# Fitting a minibinder to a PTS EIIB domain

Exposed aromatic rings favor nonpolar cover, arginines favor polar company, and glycine-containing loops offer mostly backbone. How can one small protein satisfy all three? That is the problem posed by this site on a PTS EIIB type-3 domain-containing protein from an Actinomycetes bacterium.

Target sequence: MLSIAIVCGAGASSTFLARRLTELSLANGRGWSFTPHSLDVVNAGTADVVALSHHVATEFVVNDLANRGITVVVLPGTVRGGFGADAALDAIAEFIDNNVSKSNDSDVFAQSQGQST

Starting 80-residue minibinder: SPPDEAYKRILSSFLRSYLALIGLEAGGDPEFRRLRRRITRLIEASEAGRPTSPRDFDRAMLDLFRFMQNRPLSESLWPF

The predicted pose of the binder on its target:
Amino acid sequence: MLSIAIVCGAGASSTFLARRLTELSLANGRGWSFTPHSLDVVNAGTADVVALSHHVATEFVVNDLANRGITVVVLPGTVRGGFGADAALDAIAEFIDNNVSKSNDSDVFAQSQGQST
Amino acid sequence: SPPDEAYKRILSSFLRSYLALIGLEAGGDPEFRRLRRRITRLIEASEAGRPTSPRDFDRAMLDLFRFMQNRPLSESLWPF
């Protein structure tokens, strides 16, 4: 199950957004886990992907996380105050489909031939 | 369930604080006062142990954000 850290400017709003995204992800057949985090505790082991709200996603922050090997997606500016959870999910899903799922699907499929019951 | 109660407690703290902040700019707005009263009653019911659901708190958050969307409030009031 893919894990996604939600990082925004307020802890309770990221808690609310993470709950919304988990429910929407399941309804759309994805079943991803979304958890709220503050920026200062995020590291490479925090989640498979870090989703940054537009307000915290400065060039410095994005570059810093990328340099530390953290996979980052920036949420569209229309995601505001819990509005646009659908748009946030679409942006995350598009990113994952283009950058994460494609790679994982290839690796997993190639490896499955080596196992027997 | 313990995860639901933790969620309601986190949102209760946020909603109380946020209503106070918004009230500095919109405290005279009758729609805001009705919204504040409704959300405050929800929080008080939860703290008193009356049946409430996490979805009631989701609705309260969405109603508050919808109210904010329709007003020229300070940008710093938005949580993101």
């Amino acid at each position: 199950m893919l894990s996604i850290a939600i990082v925004c400017g307020a802890g309770a709003s990221s808690t609310f957004l993470a709950r919304r995204l988990t429910e929407l992800s399941l309804a759309n057949g994805r079943g991803w886990s979304f958890t709220p985090h503050s920026l200062d505790v995020v590291n490479a082991g925090t989640a498979d992907v870090v989703a940054l709200s537009h307000h915290v996603a400065t060039e410095f922050v994005v570059n810093d996380l990328a340099n530390r090997g953290i996979t980052v997606v920036v949420l569209p500016g229309t995601v505001r105050g819990g509005f646009g959870a659908d748009a946030a999910l679409d942006a995350i899903a598009e990113f994952i489909d283009n950058n994460v799922s494609k790679s994982n699907d290839s690796d997993v499929f190639a490896q499955s031939q080596g196992q027997s019951t | 369930s313990p995860p639901d109660e933790a969620y309601k407690r986190i949102l209760s703290s946020f909603l109380r604080s946020y209503l106070a902040l918004i009230g500095l700019e919109a405290g005279g707005d009758p729609e805001f006062r009705r919204l504040r009263r409704r959300i405050t009653r929800l929080i008080e019911a939860s703290e008193a142990g009356r049946p409430t659901s996490p979805r009631d708190f989701d609705r309260a958050m969405l109603d508050l954000f919808r109210f904010m969307q329709n007003r020229p409030l300070s940008e710093s009031l938005w949580p993101f």

Nothing here is measured in a lab: structures and outcomes alike are computed. Each step makes swaps in the incumbent, the best design so far, and is compared with it. Residues belong to the binder unless marked as the target's.

## Step 1: p.Asp58Ala and p.Phe80Val

Problem: Asp58, in helix 3, touches target Phe16 and forms a salt bridge with target Arg19, but lies near the like-charged target Glu23. Phe80, ending the tail loop, rests against target Cys8, Ser13, Ser53 and His55 and hydrogen-bonds to target Gly81. What happens when both shrink?

Solution: The pair is predicted to stabilize the complex and is carried forward. Ala58 only grazes target Phe16, while Val80 meets target Gly9 through packing and a backbone hydrogen bond. Pro79 now bonds to the backbone of target Gly81, and Leu11 reaches target Phe16. Reduced charge repulsion or an easier tail fit may be responsible.

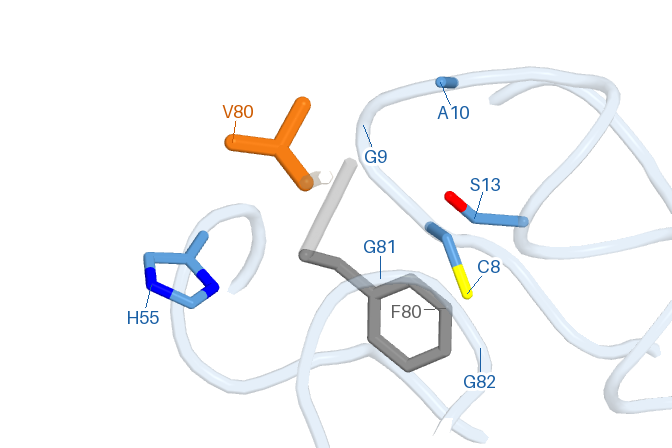
p.Phe80Val near target Cys8, Gly9, Ser13, His55 and Gly81, with the old side chain gray, the new one orange and target residues blue. Throughout, dashed lines are the polar contacts of just the one model drawn; the text counts only contacts that most of the models share.

## Step 2: p.Asp4Trp

Problem: In the incumbent, Asp4 of helix 1 forms a salt bridge with target Arg19. Can an aromatic ring take its place?

Solution: Binding is predicted to weaken sharply, and no reliable pose emerges. Tryptophan can stack against arginine, but that apparently does not replace the charge pairing.

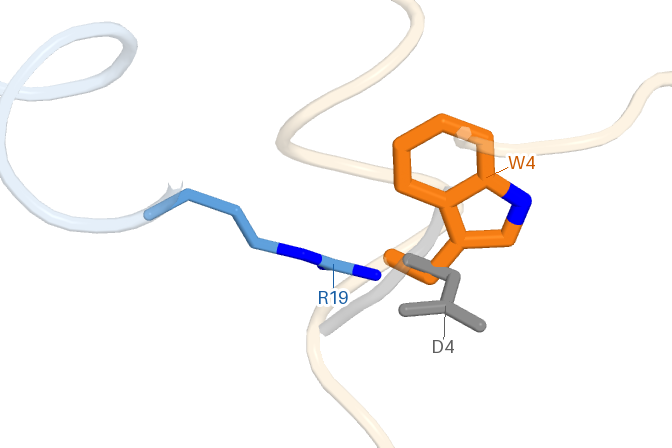
p.Asp4Trp on the earlier pose, beside target Arg19.

## Step 3: p.Asp4Arg and p.Leu62Ile

Problem: Asp4 pairs with target Arg19, and Leu62 in helix 3 leans on target Phe16. What do a charge reversal and a shifted branch do?

Solution: Together they are predicted to destabilize the complex greatly, leaving its arrangement uncertain. Repulsion between arginines is plausible, though the isoleucine's share is unknown.

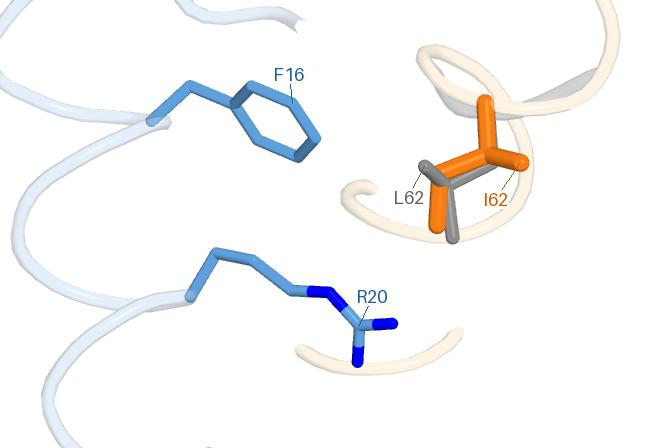
p.Leu62Ile on the earlier pose, near target Phe16 and Arg20.

## Step 4: p.Tyr7Gln and p.Phe65His

Problem: Tyr7, in helix 1, lies across target Thr15, Phe16 and Arg19. Phe65, in helix 3, meets target Phe83. How do more polar side chains fare?

Solution: Predicted binding is much weaker, with no trustworthy placement. Either swap may cost nonpolar packing against the target's rings.

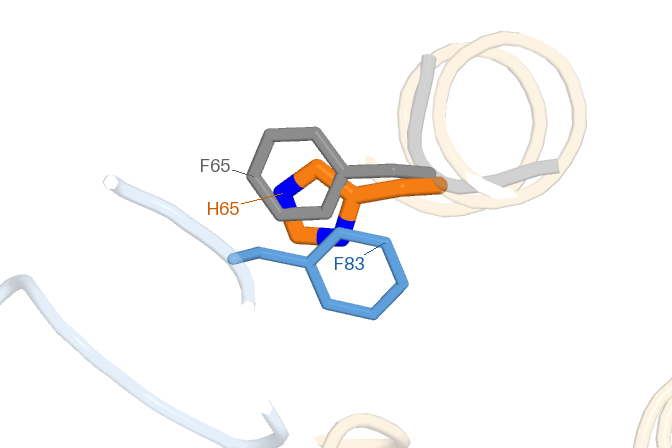
p.Phe65His on the earlier pose, beside target Phe83.

## Step 5: p.Asp4Ala

Problem: What if Asp4, the partner of target Arg19, gives way to small, helix-friendly alanine?

Solution: This too is predicted to weaken binding severely, and the pose is unresolved. Alanine adds neither bulk nor positive charge, so the missing carboxylate is the likely common cause at position 4.

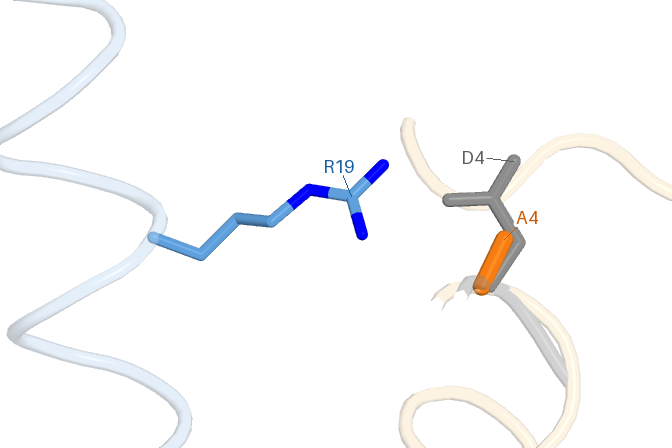
p.Asp4Ala on the earlier pose, beside target Arg19.

## Step 6: p.Leu11Met and p.Arg55Tyr

Problem: Leu11, in helix 1, touches target Phe16, while Arg55 in helix 3 has no lasting target contact. How does the interface take methionine and tyrosine?

Solution: A large destabilization is predicted, without a dependable pose. Flexible methionine may fit the ring less snugly, but the tyrosine could also contribute.

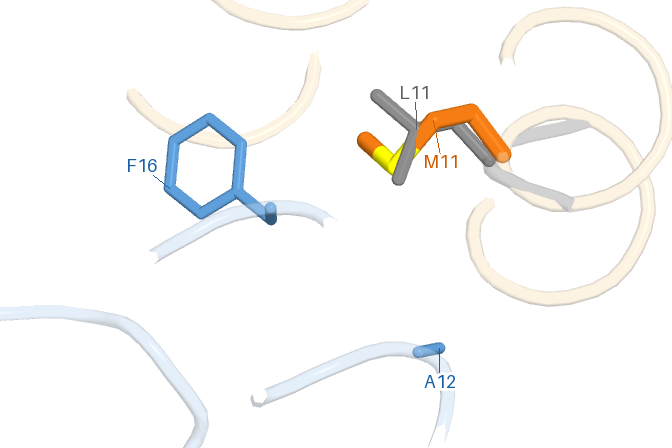
p.Leu11Met on the earlier pose, near target Ala12 and Phe16.

## Step 7: p.Tyr7Leu

Problem: Can leucine cover target Thr15, Phe16 and Arg19 as Tyr7 does?

Solution: The swap is predicted to weaken binding greatly, and the binder finds no convincing placement. Both leucine and the earlier glutamine lack a broad, flat ring, which this patch seems to need.

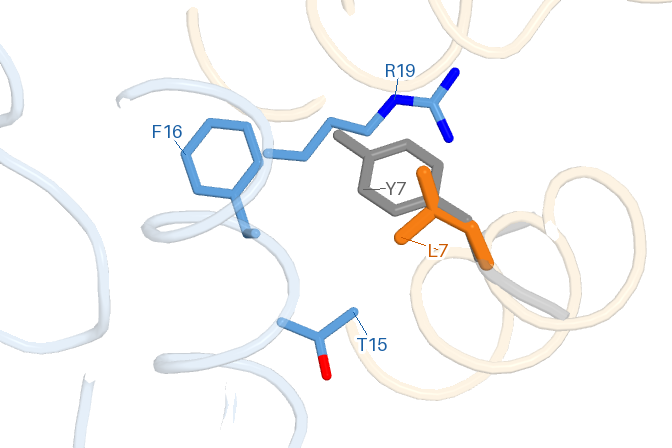
p.Tyr7Leu on the earlier pose, near target Thr15, Phe16 and Arg19.

## Step 8: p.Phe65Tyr

Problem: Phe65 rests on target Phe83. What does an added hydroxyl do?

Solution: Predicted stability is essentially unchanged, so the incumbent stays. Tyr65 keeps the same contact, suggesting that the hydroxyl is simply tolerated.

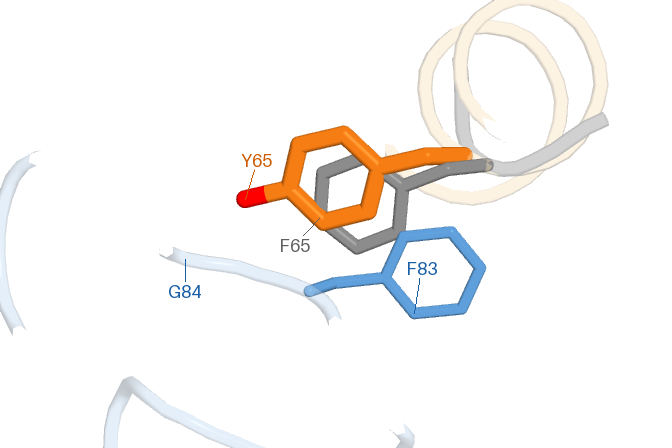
p.Phe65Tyr near target Phe83 and Gly84.

## Step 9: p.Pro79Asp

Problem: Pro79, in the tail, shares a backbone hydrogen bond with target Gly81 and nestles against it and target Phe83. How does aspartate fare here?

Solution: It is predicted to destabilize the complex, and no firm pose results. Losing proline may loosen the tail while bringing charge to a nonpolar spot.

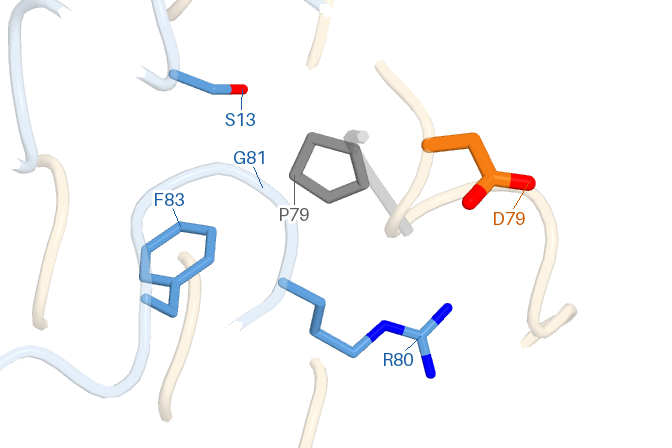
p.Pro79Asp on the earlier pose, near target Ser13, Arg80, Gly81 and Phe83.

## Step 10: p.Pro79Asp and p.Val80Phe

Problem: Pro79 and Val80 hold the backbone of target Gly81 and Gly9, respectively. What if the aspartate comes with the original terminal phenylalanine?

Solution: Weaker binding is again predicted, with the placement in doubt. The ring evidently does not offset the proline swap.

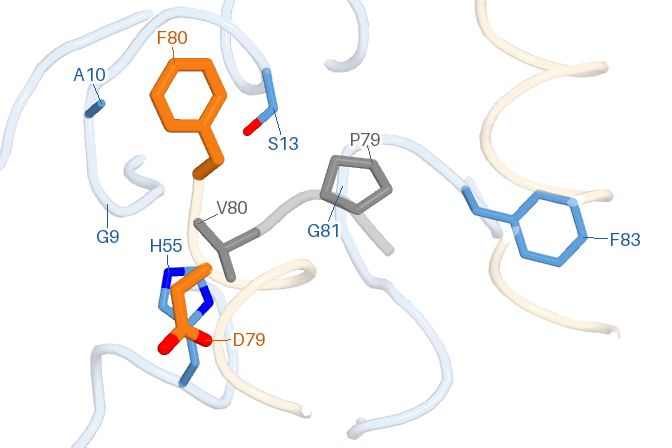
p.Val80Phe and p.Pro79Asp near target Gly9, Ser13, His55, Gly81 and Phe83.

## Step 11: p.Arg41Ala and p.Val80Phe

Problem: Arg41, in helix 2, makes no persistent target contact, and Val80 sits against target Gly9. What follows from trimming one and enlarging the other?

Solution: The combination is predicted to destabilize the complex and yields no reliable pose. Phenylalanine may suit the tail's seat less well, although an effect of Ala41 on the fold remains possible.

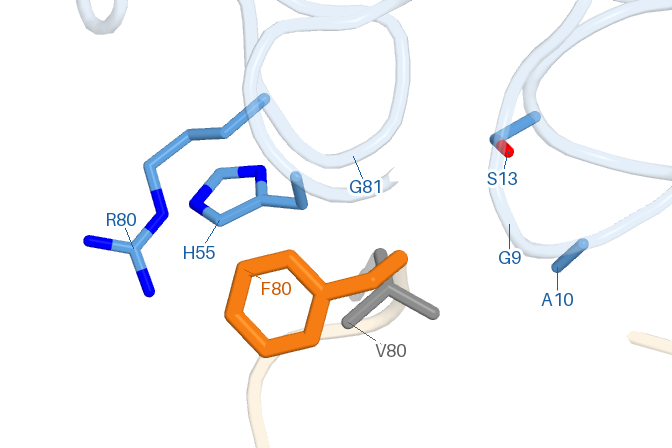
p.Val80Phe near target Gly9, Ala10, Ser13, His55, Arg80 and Gly81.

## Step 12: p.Leu62Phe

Problem: Leu62 touches target Phe16. What does a larger, aromatic side chain do here?

Solution: It is predicted to strengthen binding, and this design becomes the incumbent. Phe62 reaches both target Phe16 and target Phe83, probably helping by linking the target's helix and loop in one nonpolar cluster.

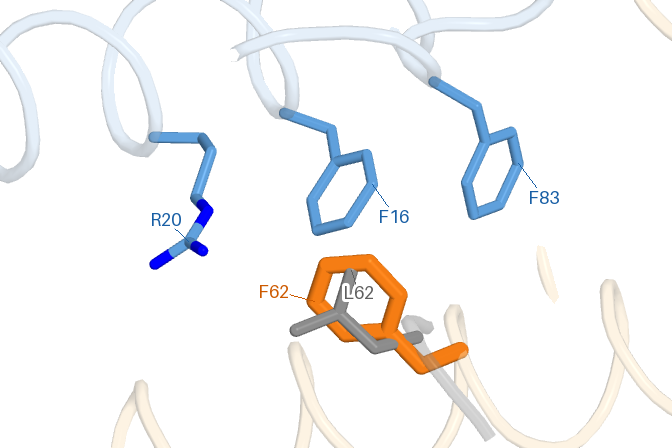
p.Leu62Phe near target Phe16, Arg20 and Phe83.

## Step 13: p.Tyr18Gln

Problem: Tyr18, in helix 1, has no regular contact with the target. Does glutamine make a difference?

Solution: The swap is predicted to stabilize the complex and is kept. Gln18 also stays clear of the target, while Phe62 gains contact with target Arg20. Any effect is presumably indirect, and the contacts do not reveal how it arises.

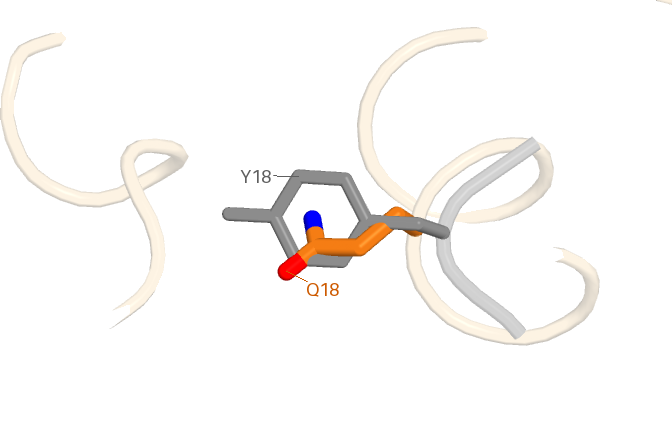
p.Tyr18Gln, with no target residue close enough to draw.

## Step 14: p.Phe62Glu and p.Val80Phe

Problem: Phe62 touches target Phe16, Arg20 and Phe83. Val80 bonds to target Gly9 and lies against it and target His55. What do an acid at 62 and a ring at 80 bring?

Solution: The predicted result is far weaker binding. Glu62 still meets both target rings, and Phe80 adds a backbone bond to target Ala10 and packing on target Arg80. A charge between nonpolar rings may outweigh these additions, though neither swap is isolated.

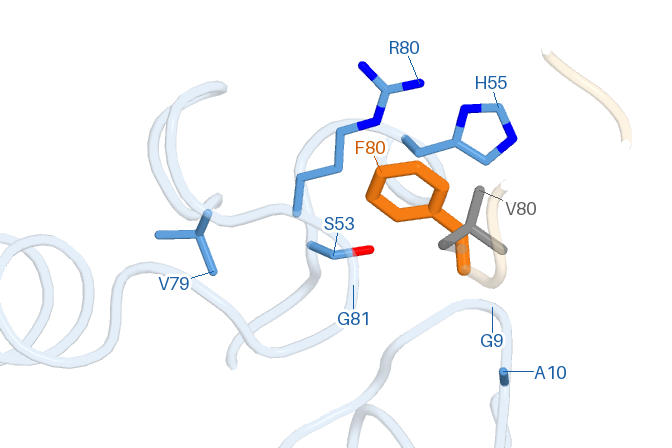
p.Val80Phe near target Gly9, Ala10, Ser53, His55, Arg80 and Gly81.

## Step 15: p.Phe62Glu and p.Pro79Asp

Problem: Phe62 lies among target Phe16, Arg20 and Phe83, and Pro79 against target Gly81. With arginines nearby, how do two acids fare?

Solution: They are predicted to destabilize the complex markedly. Glu62 forms a salt bridge with target Arg20 and Asp79 touches target His55, but Tyr7, Leu11 and position 62 all leave target Phe16. The new charge pair seems poor compensation for that lost packing.

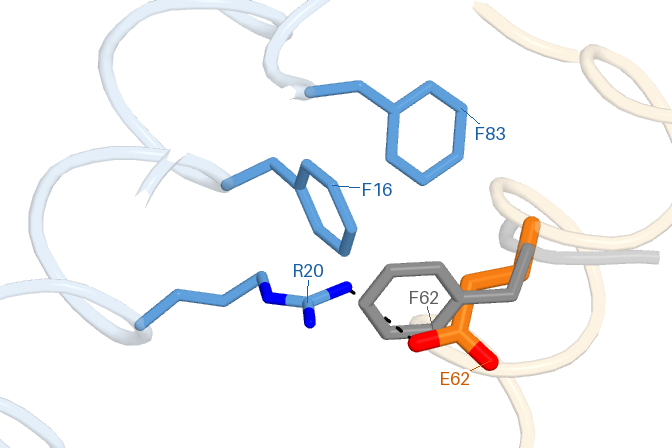
p.Phe62Glu near target Phe16, Arg20 and Phe83.

## Step 16: p.Phe65Trp and p.Val80Asn

Problem: Phe65 meets target Phe83, and Val80 meets target Gly9 and His55. What about a bigger ring and a polar terminus?

Solution: Binding is predicted to weaken steeply, with no credible pose. Tryptophan may be too wide where tyrosine fits, or asparagine may lose valine's nonpolar packing.

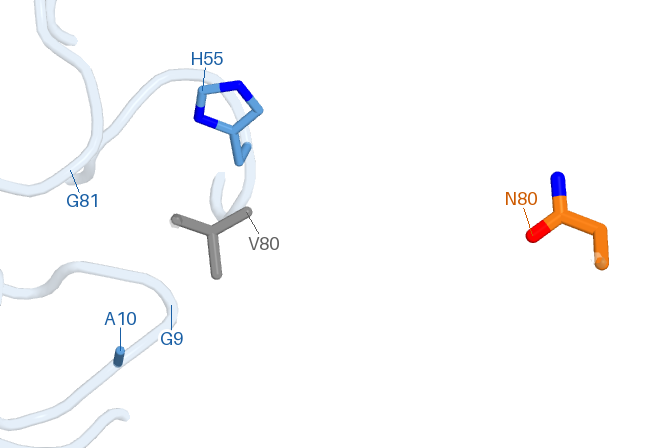
p.Val80Asn on the earlier pose, near target Gly9, Ala10, His55 and Gly81.

## Step 17: p.Ile43Val and p.Glu75Met

Problem: Ile43, in helix 2, has no sustained target contact. Glu75, in the tail, holds target Arg80 by a salt bridge and a backbone hydrogen bond. What do valine and methionine change?

Solution: The pair is predicted to strengthen binding and joins the incumbent. Met75 keeps only the hydrogen bond. Trp78 moves from target Arg80 onto target Gly81 and Phe83, bonding to the glycine's backbone, while Val80 loses its bond to target Gly9. The reseated tryptophan may explain the gain, but neither swap can claim it alone.

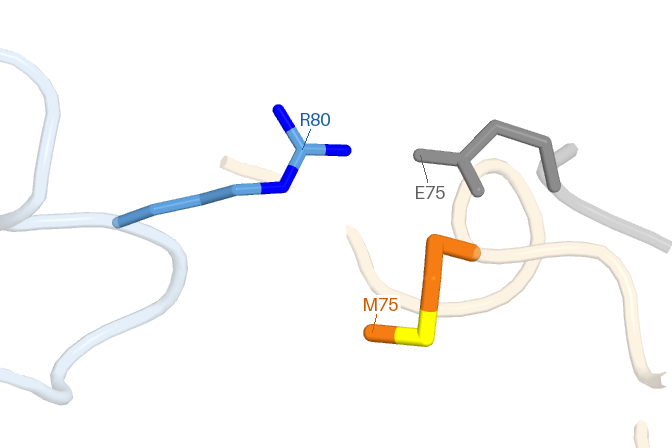
p.Glu75Met beside target Arg80, with the old binder laid onto the new pose.

## Step 18: p.Pro54Lys and p.Trp78Leu

Problem: Pro54, in helix 3, rests on target Arg19. Trp78 covers target Gly81 and Phe83 and bonds to the former. Can lysine and leucine fill these places?

Solution: A strong destabilization is predicted, and the pose becomes uncertain. Leucine lacks tryptophan's broad ring and hydrogen-bond donor, while lysine may repel the arginine.

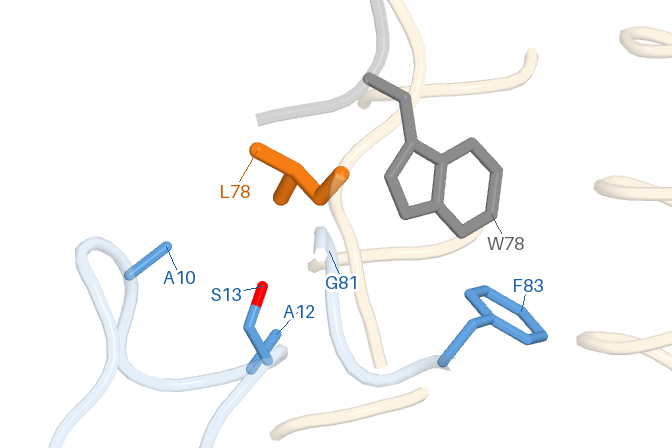
p.Trp78Leu on the earlier pose, near target Ala10, Ala12, Ser13, Gly81 and Phe83.

## The resulting design

The best design comes from step 17 and carries p.Tyr18Gln, p.Ile43Val, p.Asp58Ala, p.Leu62Phe, p.Glu75Met and p.Phe80Val. Its interface is modelled with confidence, and its predicted binding is far stronger than the starting design's.

Final sequence: SPPDEAYKRILSSFLRSQLALIGLEAGGDPEFRRLRRRITRLVEASEAGRPTSPRDFARAMFDLFRFMQNRPLSMSLWPV

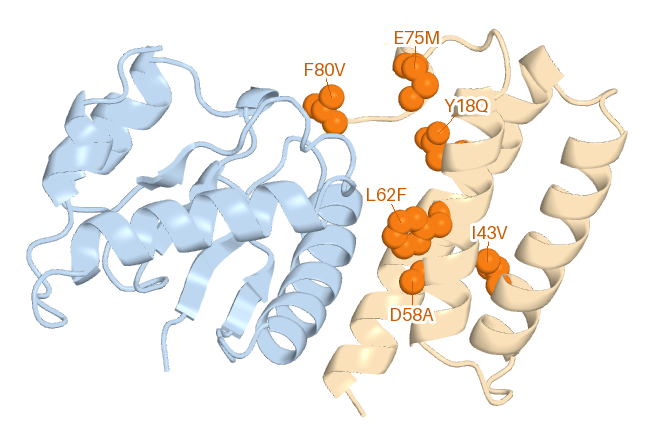
The final complex, with the target pale blue, the binder pale orange and side chains that differ from the start as orange spheres.

## What this target wants

The predictions favor an acid at position 4 facing target Arg19, and an aromatic ring at 7 across target Thr15, Phe16 and Arg19. Nonpolar cover continues with Ile10 and Phe14 on target Ala12, Leu11 and Met61 on target Phe16, and Pro54 on target Arg19. Phenylalanine at 62 bridges target Phe16 and Phe83, with phenylalanine or tyrosine at 65 also meeting the latter.

In the tail, they favor Trp78 against target Gly81 and Phe83, proline at 79, and compact Val80, which finally packs against target His55 and Arg80 and hydrogen-bonds to target Ser13 and Gly81. Several of these preferences rest on paired swaps or unchanged residues and remain tentative.

The predictions argue against removing the acid at 4 or the ring at 7, and against acids at 62 or 79. Salt bridges need judging individually: the one from Asp4 appears essential, whereas those from positions 58 and 75 disappear in designs predicted to bind more strongly.